Scientist: This site on catechol 2,3-dioxygenase from an unclassified Variovorax is mostly a helix where nonpolar side chains lie among charged ones. How does a 67-residue minibinder cover the greasy parts while satisfying the polar groups it takes away from water?

Target: MSTLKLNRPLRLSHGTLSCRDLAASRRFYEEFLGLDCVEHVAGRAMMIRLGGYWTVVCLPSPREQKLDVHNHWGLDLESRAAVDIARALALQHQEDYGIRRVLPARELHGDYGFYLEDRDGNWWEFQCLGGRDYDDIFRAGDQVRAPEGPRP

Starting binder: MKKNLSRKEKEKALREALALAKEIIQRFGRRVGLTPEEAEEEYRKFAKVFTKEFWYNQFGEPYEPEQ

Computed backbone of the complex, before any changes:
């Protein structure tokens, strides 16, 4: 155990996001994203998650927000086909859920996926991991670039 | 791994994707109260648009039905 860590939290347990209309957003989170929702503080807060301990706390706010794809929540799908299906469903139901933008599917850092901007400007990534999952990445550790040799 | 697939292999991938989409749409339809007939119609509308996009995204070429 290294003495380089001043704090030792038990886990990274949650994040937060804002929405303007709890009920409309819950429809999107449950129906379209397939997440589990619990309004744990009536009218003031809702937790969303899928299967694990980690959760996102949705907090109502009347303010319009300005986010881009670097501020997103990731959803892992089983296959490249599932990604394409999710994207097609997003386009088909865009008006029903107030989806603002659906970006093209493409290869993303060895994975396959697309980004979606929801009714409140929150970004979601639908992806299929292409080779290394997160456990593989952490097992490999920091990458060290070899010195460049001459090129032909 | 999309290069050098035969037409037959591409069609198999499409059929599998459509089967998955049908299952998803039928399950969702039951949850929101669609009859089996209504869910089948939703699937048909989906498949019409999806086929062209899936083929292009996975194989890098426009979809052309066999004729």
């Amino acid at each position: 155990m290294s003495t380089l860590k001043l704090n030792r939290p038990l886990r990274l347990s949650h994040g937060t996001l804002s929405c303007r209309d709890l009920a409309a957003s819950r429809r999107f989170y449950e129906e379209f994203l397939g997440l589990d929702c619990v309004e744990h503080v009536a009218g003031r807060a809702m937790m969303i998650r899928l299967g694990g301990y980690w959760t996102v706390v949705c907090l109502p706010s009347p303010r319009e927000q300005k986010l881009d794809v670097h501020n997103h929540w990731g959803l892992d799908l089983e296959s490249r086909a599932a990604v394409d299906i999710a994207r097609a469903l997003a386009l088909q139901h865009q008006e029903d859920y107030g989806i603002r933008r659906v970006l093209p599917a493409r290869e993303l850092h060895g994975d396959y996926g697309f980004y979606l901007e929801d009714r409140d400007g929150n970004w979601w990534e639908f992806q299929c991991l292409g080779g290394r999952d997160y456990d593989d990445i952490f097992r490999a550790g920091d990458q060290v670039r070899a010195p460049e040799g001459p090129r032909p | 791994m999309k290069k050098n697939l035969s037409r037959k292999e591409k069609e198999k991938a499409l059929r599998e994707a459509l089967a998955l989409a049908k299952e998803i749409i039928q399950r969702f339809g039951r949850r929101v109260g669609l009859t089996p007939e209504e869910a089948e119609e939703e699937y048909r509308k989906f498949a019409k648009v999806f086929t062209k996009e899936f083929w292009y995204n996975q194989f890098g070429e426009p979809y052309e039905p066999e004729q």

Colleague: All structures and outcomes here are predictions, with no measured affinities behind them. At the start, Leu20 and Ala21 on the binder's first helix meet target Ile85. Its second helix lays Phe46, Phe50 and Phe54 along the target helix, with polar contacts from Glu53, Asn57 and Gln58. Each design changes the best binder so far, our baseline.

Scientist: Do Leu20→Asn and Phe50→Val tend to improve or spoil binding?

Colleague: They are predicted to spoil it badly. Both original residues rest against target Ile85, and Phe50 also meets Asp84. The variant has no reliable placement, perhaps because a polar amide and a short valine cover Ile85 poorly.

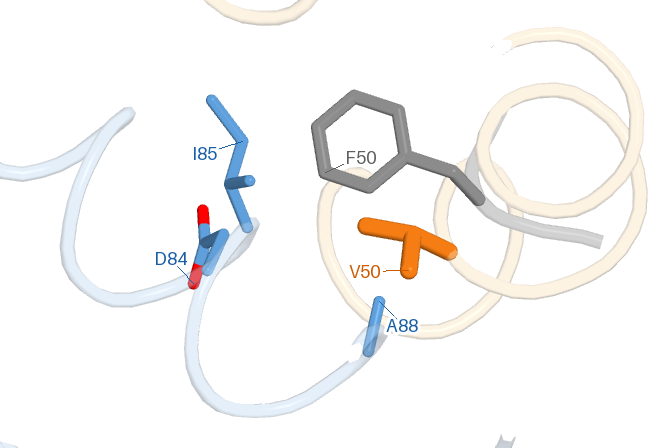
Phe50→Val near target Asp84, Ile85 and Ala88, with the old side chain gray, the new one orange and target residues blue. Dashes in these pictures mark polar contacts in a single prediction; the description keeps to bonds found in a majority of the models.

Scientist: Is binding preserved with Phe46→Met and Phe54→Lys?

Colleague: No, predicted binding is greatly reduced. Phe46 spans target Ile85, Ala88, Leu89 and Gln92, while Phe54 covers Ala81 and Asp84. No convincing complex remains. Flexible chains may be poor substitutes for these broad rings.

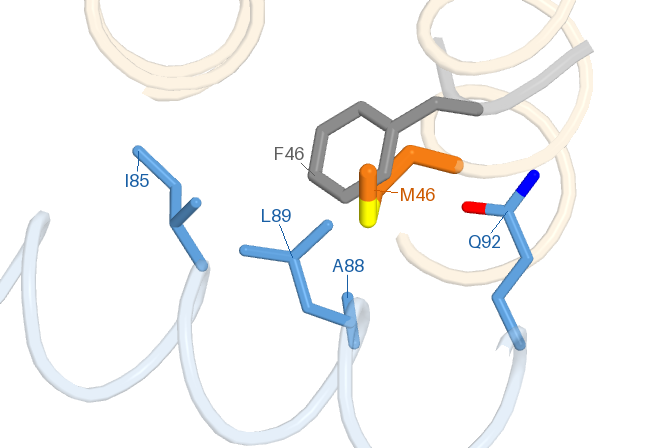
Phe46→Met beside target Ile85, Ala88, Leu89 and Gln92.

Scientist: Does binding get worse or better with Ala13→Leu and Phe50→Leu?

Colleague: Better, the predictions say, so both enter the baseline. Leu50 keeps the packing against target Asp84 and Ile85, so that contact needs no ring. Binder Gln58 gains packing against target Arg80 and a hydrogen bond to Tyr112, while Phe46 leaves target Gln92. Leu13, in the first helix, has no lasting target contact, and I can't divide the credit between the changes.

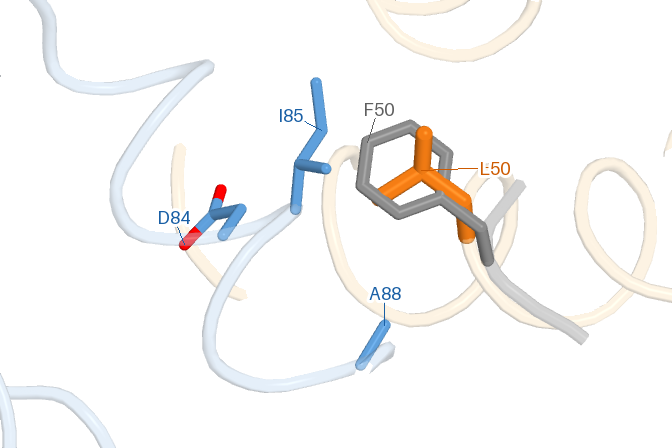
Phe50→Leu beside target Asp84, Ile85 and Ala88.

Scientist: Do Ala21→Met, Phe46→Met, Phe54→Thr and Asn57→Gln raise, lower or preserve binding?

Colleague: They lower predicted binding sharply. Baseline Asn57 hydrogen-bonds to target Asp84 and Tyr112, and the other positions pack along the target helix. The variant's position is uncertain. A longer amide could misalign those bonds, but losing both rings or crowding target Ile85 could matter as much.

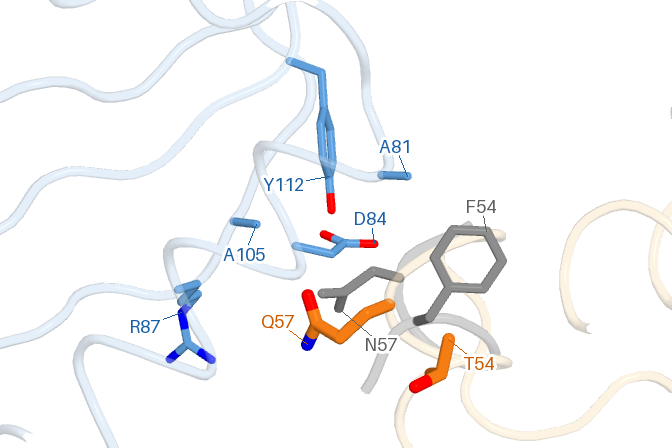
Asn57→Gln and Phe54→Thr, laid onto the earlier pose, near target Ala81, Asp84 and Tyr112.

Scientist: Do Ala17→Lys, Ile24→Lys, Leu50→Lys and Phe54→Leu improve binding or spoil it?

Colleague: They are expected to spoil it severely. In the first helix, Ala17 grazes target Ala81 and Ile85, and Ile24 grazes Ile85 and Leu89. Leu50 and Phe54 pack directly against that target helix. No dependable pose emerges, plausibly because burying lysine charges against nonpolar surface is costly.

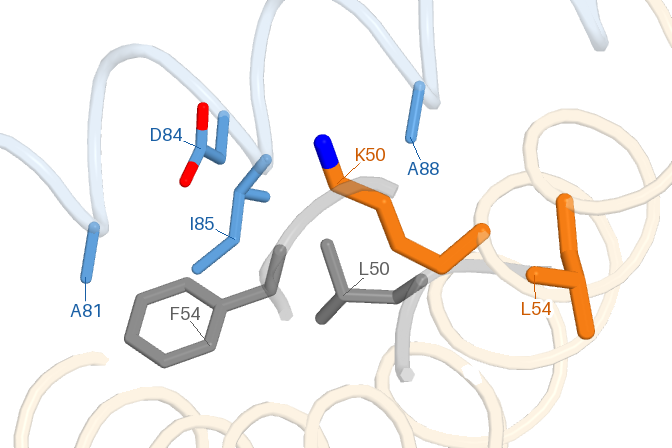
Leu50→Lys and Phe54→Leu beside target Ala81, Asp84, Ile85 and Ala88.

Scientist: Does binding survive Met1→Phe and Ala21→Ile?

Colleague: No, computed binding falls steeply. Met1, in the binder's opening loop, makes a backbone hydrogen bond to target Glu107, and Ala21 sits against target Ile85. The variant can't be placed with confidence. Branched isoleucine may not fit where alanine does, though Phe1 could also contribute.

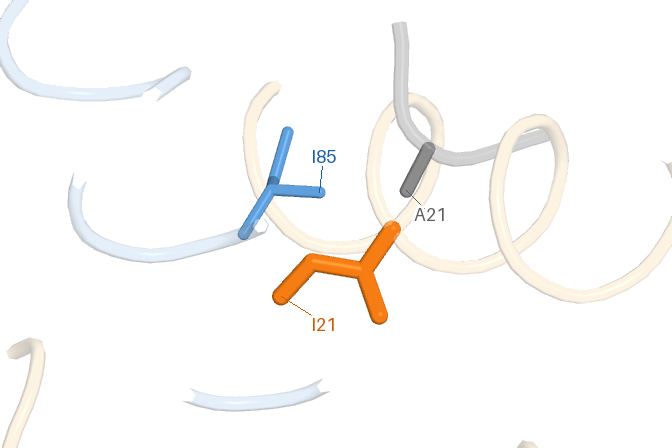
Ala21→Ile beside target Ile85.

Scientist: Is it worse or better with Ala21→Glu, Phe46→Met, Glu53→Gln and Phe54→Arg?

Colleague: Far worse, as modelled, with no trustworthy pose. Baseline Glu53 forms a salt bridge with target Arg87, which neutral glutamine cannot do. The design also removes the Phe46 ring and puts charges where Ala21 and Phe54 cover target Ile85 and Ala81. Any of these could hurt.

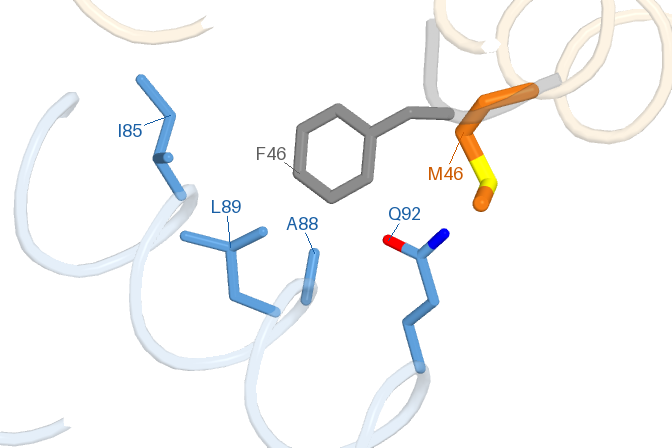
Phe46→Met, laid onto the earlier pose, near target Ile85, Ala88, Leu89 and Gln92.

Scientist: Do Glu23→Arg, Gly29→Ala, Leu50→Phe and Gln58→Asn raise or lower binding?

Colleague: They lower it greatly in the prediction. The shorter Asn58 still hydrogen-bonds to target Arg80 and Asp84, but loses the Tyr112 bond and the Arg80 packing. Binder Asn57 also stops packing against Asp84. Phe50 keeps leucine's partners, Phe46 regains target Gln92, and first-helix positions 23 and 29 have no regular target contact. Glutamine's reach may matter, though this design doesn't isolate it.

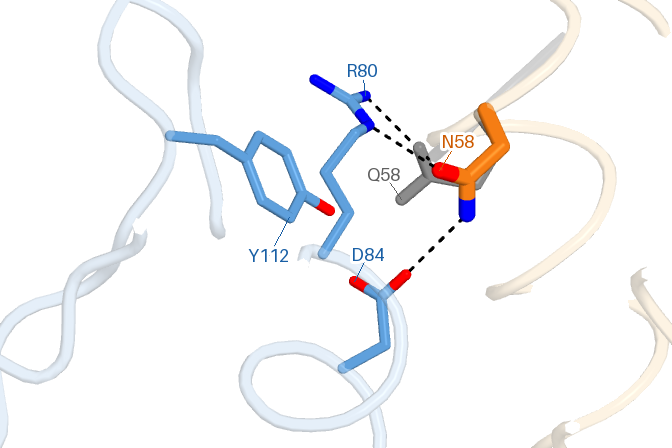
Gln58→Asn beside target Arg80, Asp84 and Tyr112.

Scientist: Do Phe54→Tyr and Asn57→Val tend to help or harm binding?

Colleague: The predicted harm is large, and no clear bound arrangement remains. Valine's side chain cannot replace Asn57's hydrogen bonds to target Asp84 and Tyr112. Tyrosine adds a hydroxyl to the ring covering target Ala81 and Asp84. Either might leave polar groups unsatisfied.

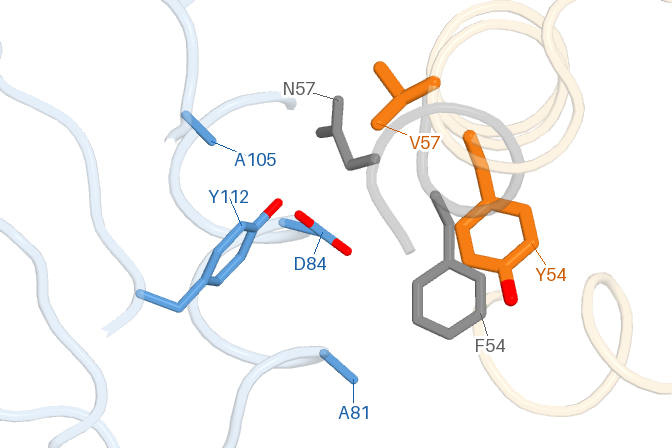
Asn57→Val and Phe54→Tyr beside target Ala81, Asp84, Ala105 and Tyr112.

Scientist: Is binding preserved with Met1→Tyr, Ala21→Met, Ile24→Met and Leu50→Asp?

Colleague: No, it is expected to be much weaker, and the pose is unresolved. Aspartate replaces leucine's packing against target Ile85 with a negative charge beside target Asp84, which suggests repulsion. Met21 might also crowd Ile85, while the effects at positions 1 and 24 can't be separated.

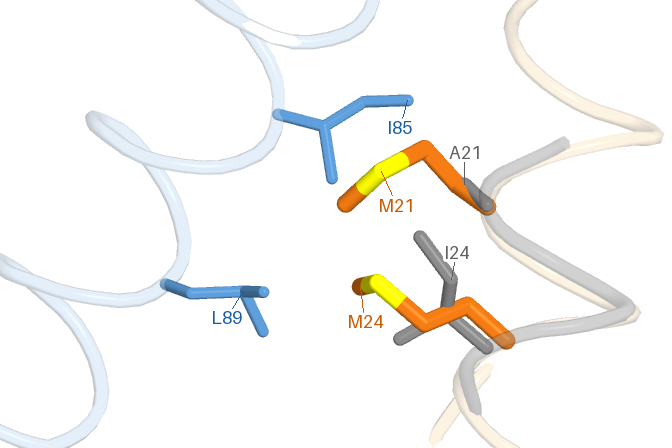
Ile24→Met and Ala21→Met, laid onto the earlier pose, near target Ile85 and Leu89.

Scientist: Does binding get worse or better with Glu42→Met and Phe46→Tyr?

Colleague: Much worse, by prediction. Glu42, on the second helix, only brushes target Gln92, whereas Phe46 lies against target Ile85, Ala88 and Leu89. A hydroxyl may be unwelcome among those hydrocarbons, but without a credible pose I can't rule out Met42 as the cause.

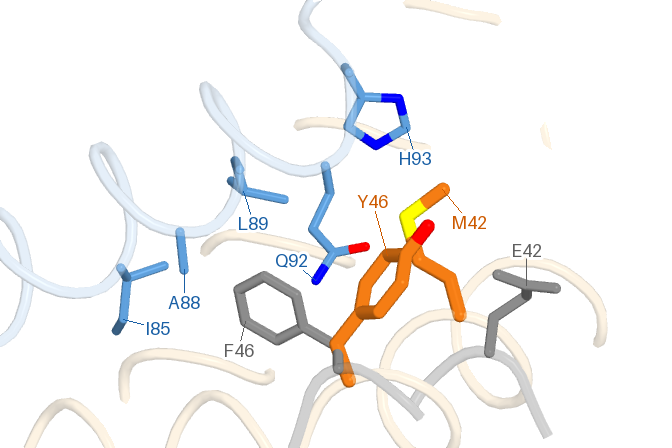
Phe46→Tyr and Glu42→Met beside target Ile85, Ala88, Leu89 and Gln92.

Scientist: Do Met1→Leu and Phe28→Arg raise, lower or preserve binding?

Colleague: They raise predicted binding, and both join the baseline. Leu1 keeps the backbone bond to target Glu107. Phe28, in the first helix, has no persistent target contact in the previous baseline, whereas Arg28 lies against target His93. Binder Glu42 also gains a hydrogen bond to target Gln92. Arginine may suit this edge because it can pack while keeping its charge in water.

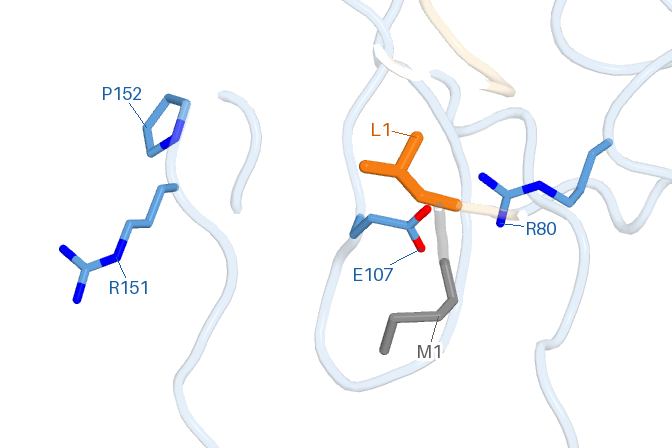
Met1→Leu near target Arg80, Glu107, Arg151 and Pro152.

Scientist: Do Leu20→Gln, Arg28→Met, Phe54→His and Asn57→Ala improve or spoil binding?

Colleague: They spoil modelled binding badly. Ala57 loses the hydrogen bonds to target Asp84 and Tyr112, and binder Glu42 loses its bond to target Gln92. Gln20, Met28 and His54 keep their predecessors' packing partners, and His54 even adds a bond to Asp84. That apparently fails to offset the lost bonds or the more polar packing surface.

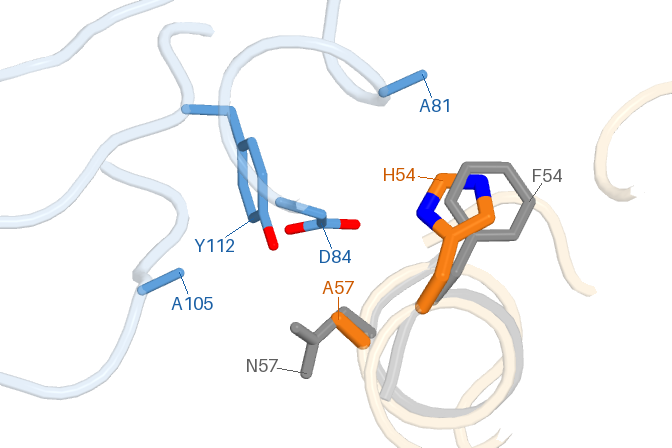
Asn57→Ala and Phe54→His beside target Ala81, Asp84, Ala105 and Tyr112.

Scientist: Is binding preserved with Leu1→His, Lys2→Leu, Lys8→Glu and Glu23→Arg?

Colleague: Preserved and improved, according to the prediction, so this becomes the baseline. His1 retains the backbone bond to target Glu107. Leu2 settles against target Arg80, where Lys2 has no stable contact. Trading a positive charge for hydrocarbon near arginine plausibly helps. Positions 8 and 23, in the first helix, hold no target contact before or after, though indirect effects remain possible.

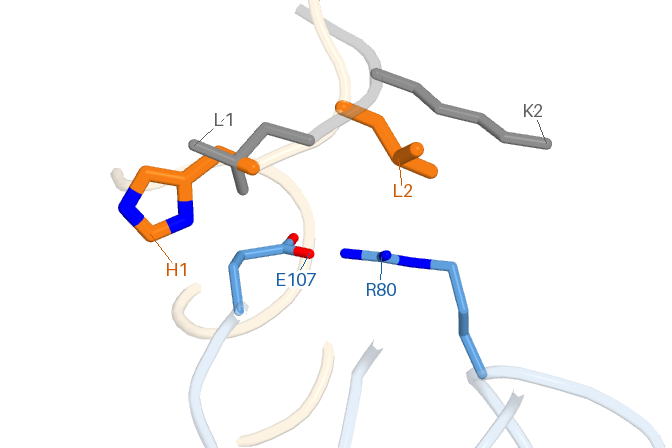
Leu1→His and Lys2→Leu beside target Arg80 and Glu107.

Scientist: Is it worse or better with Leu2→Ala and Ala17→Gly?

Colleague: Predicted binding is far worse, with no well-defined complex. Alanine probably can't reach target Arg80 as Leu2 does. Glycine removes the methyl group near target Ala81 and Ile85, and may also loosen the binder's helix.

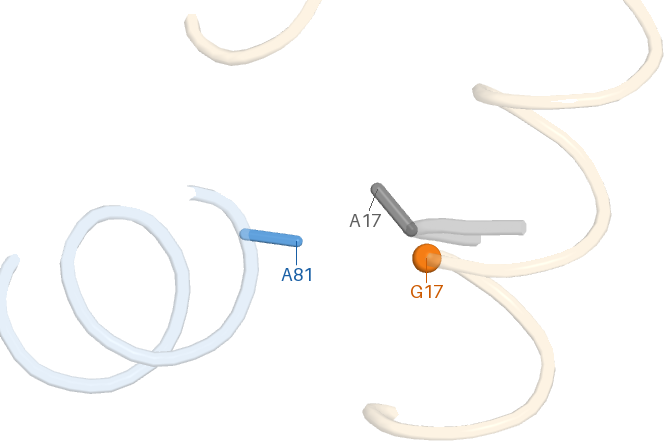
Ala17→Gly beside target Ala81.

Scientist: Do Leu20→Asn, Ile24→Ala, Gln58→Asn and Glu64→Arg raise or lower binding?

Colleague: They lower computed binding drastically, leaving the placement uncertain. Baseline Leu20 covers target Ala82 and Ile85, Ile24 skims Ile85 and Leu89, and Gln58 bonds to target Arg80, Asp84 and Tyr112. Glu64, in a loop, has no consistent target partner. Less nonpolar cover and a shorter amide are plausible causes.

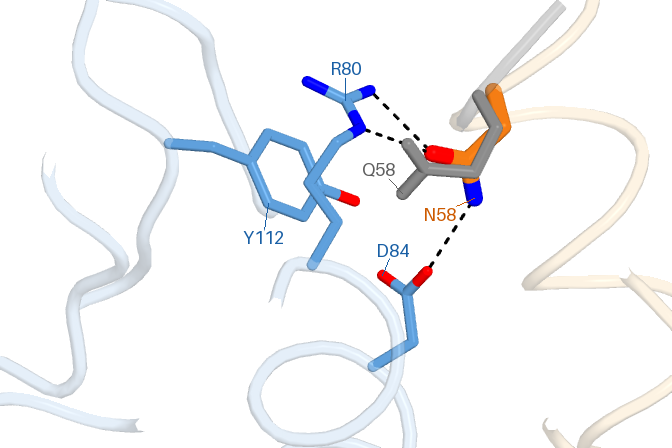
Gln58→Asn near target Arg80, Asp84 and Tyr112.

Scientist: Which design is best overall?

Colleague: The one carrying Met1→His, Lys2→Leu, Lys8→Glu, Ala13→Leu, Glu23→Arg, Phe28→Arg and Phe50→Leu. It is predicted to bind far better than the start, with a confidently modelled interface.

Final binder: HLKNLSREEKEKLLREALALAKRIIQRRGRRVGLTPEEAEEEYRKFAKVLTKEFWYNQFGEPYEPEQ

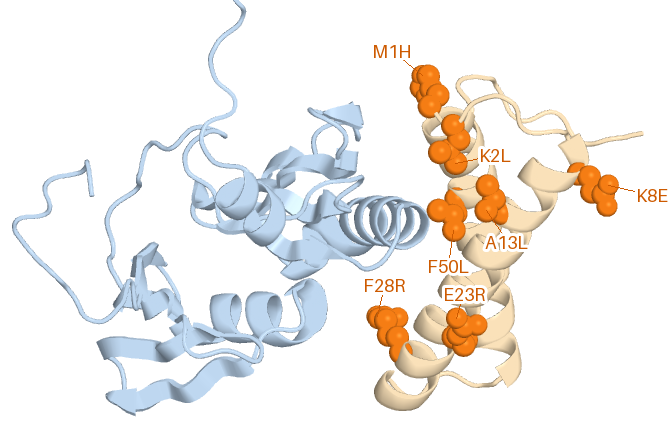
The final complex, with the target pale blue, the binder pale orange and side chains that differ from the start as orange spheres.

Scientist: So what does this target want from a binder?

Colleague: The predictions favor nonpolar cover over target Ile85 and its neighbours: leucines at binder positions 20 and 50, a small alanine at 21, and phenylalanines at 46 and 54. Beside that patch, they favor Glu53 opposite target Arg87, Asn57 and Gln58 bonding to target Asp84 and Tyr112, and Gln58 and Leu2 against target Arg80. Position 1 binds target Glu107 through the backbone and accepts several side chains.

Because the changes come in groups, single-position lessons are inferences. With that limit, the predictions favor keeping charges and polar groups out of the nonpolar patch, and avoiding bulk at 21, glycine at 17, and any loss or resizing of the amides at 57 and 58.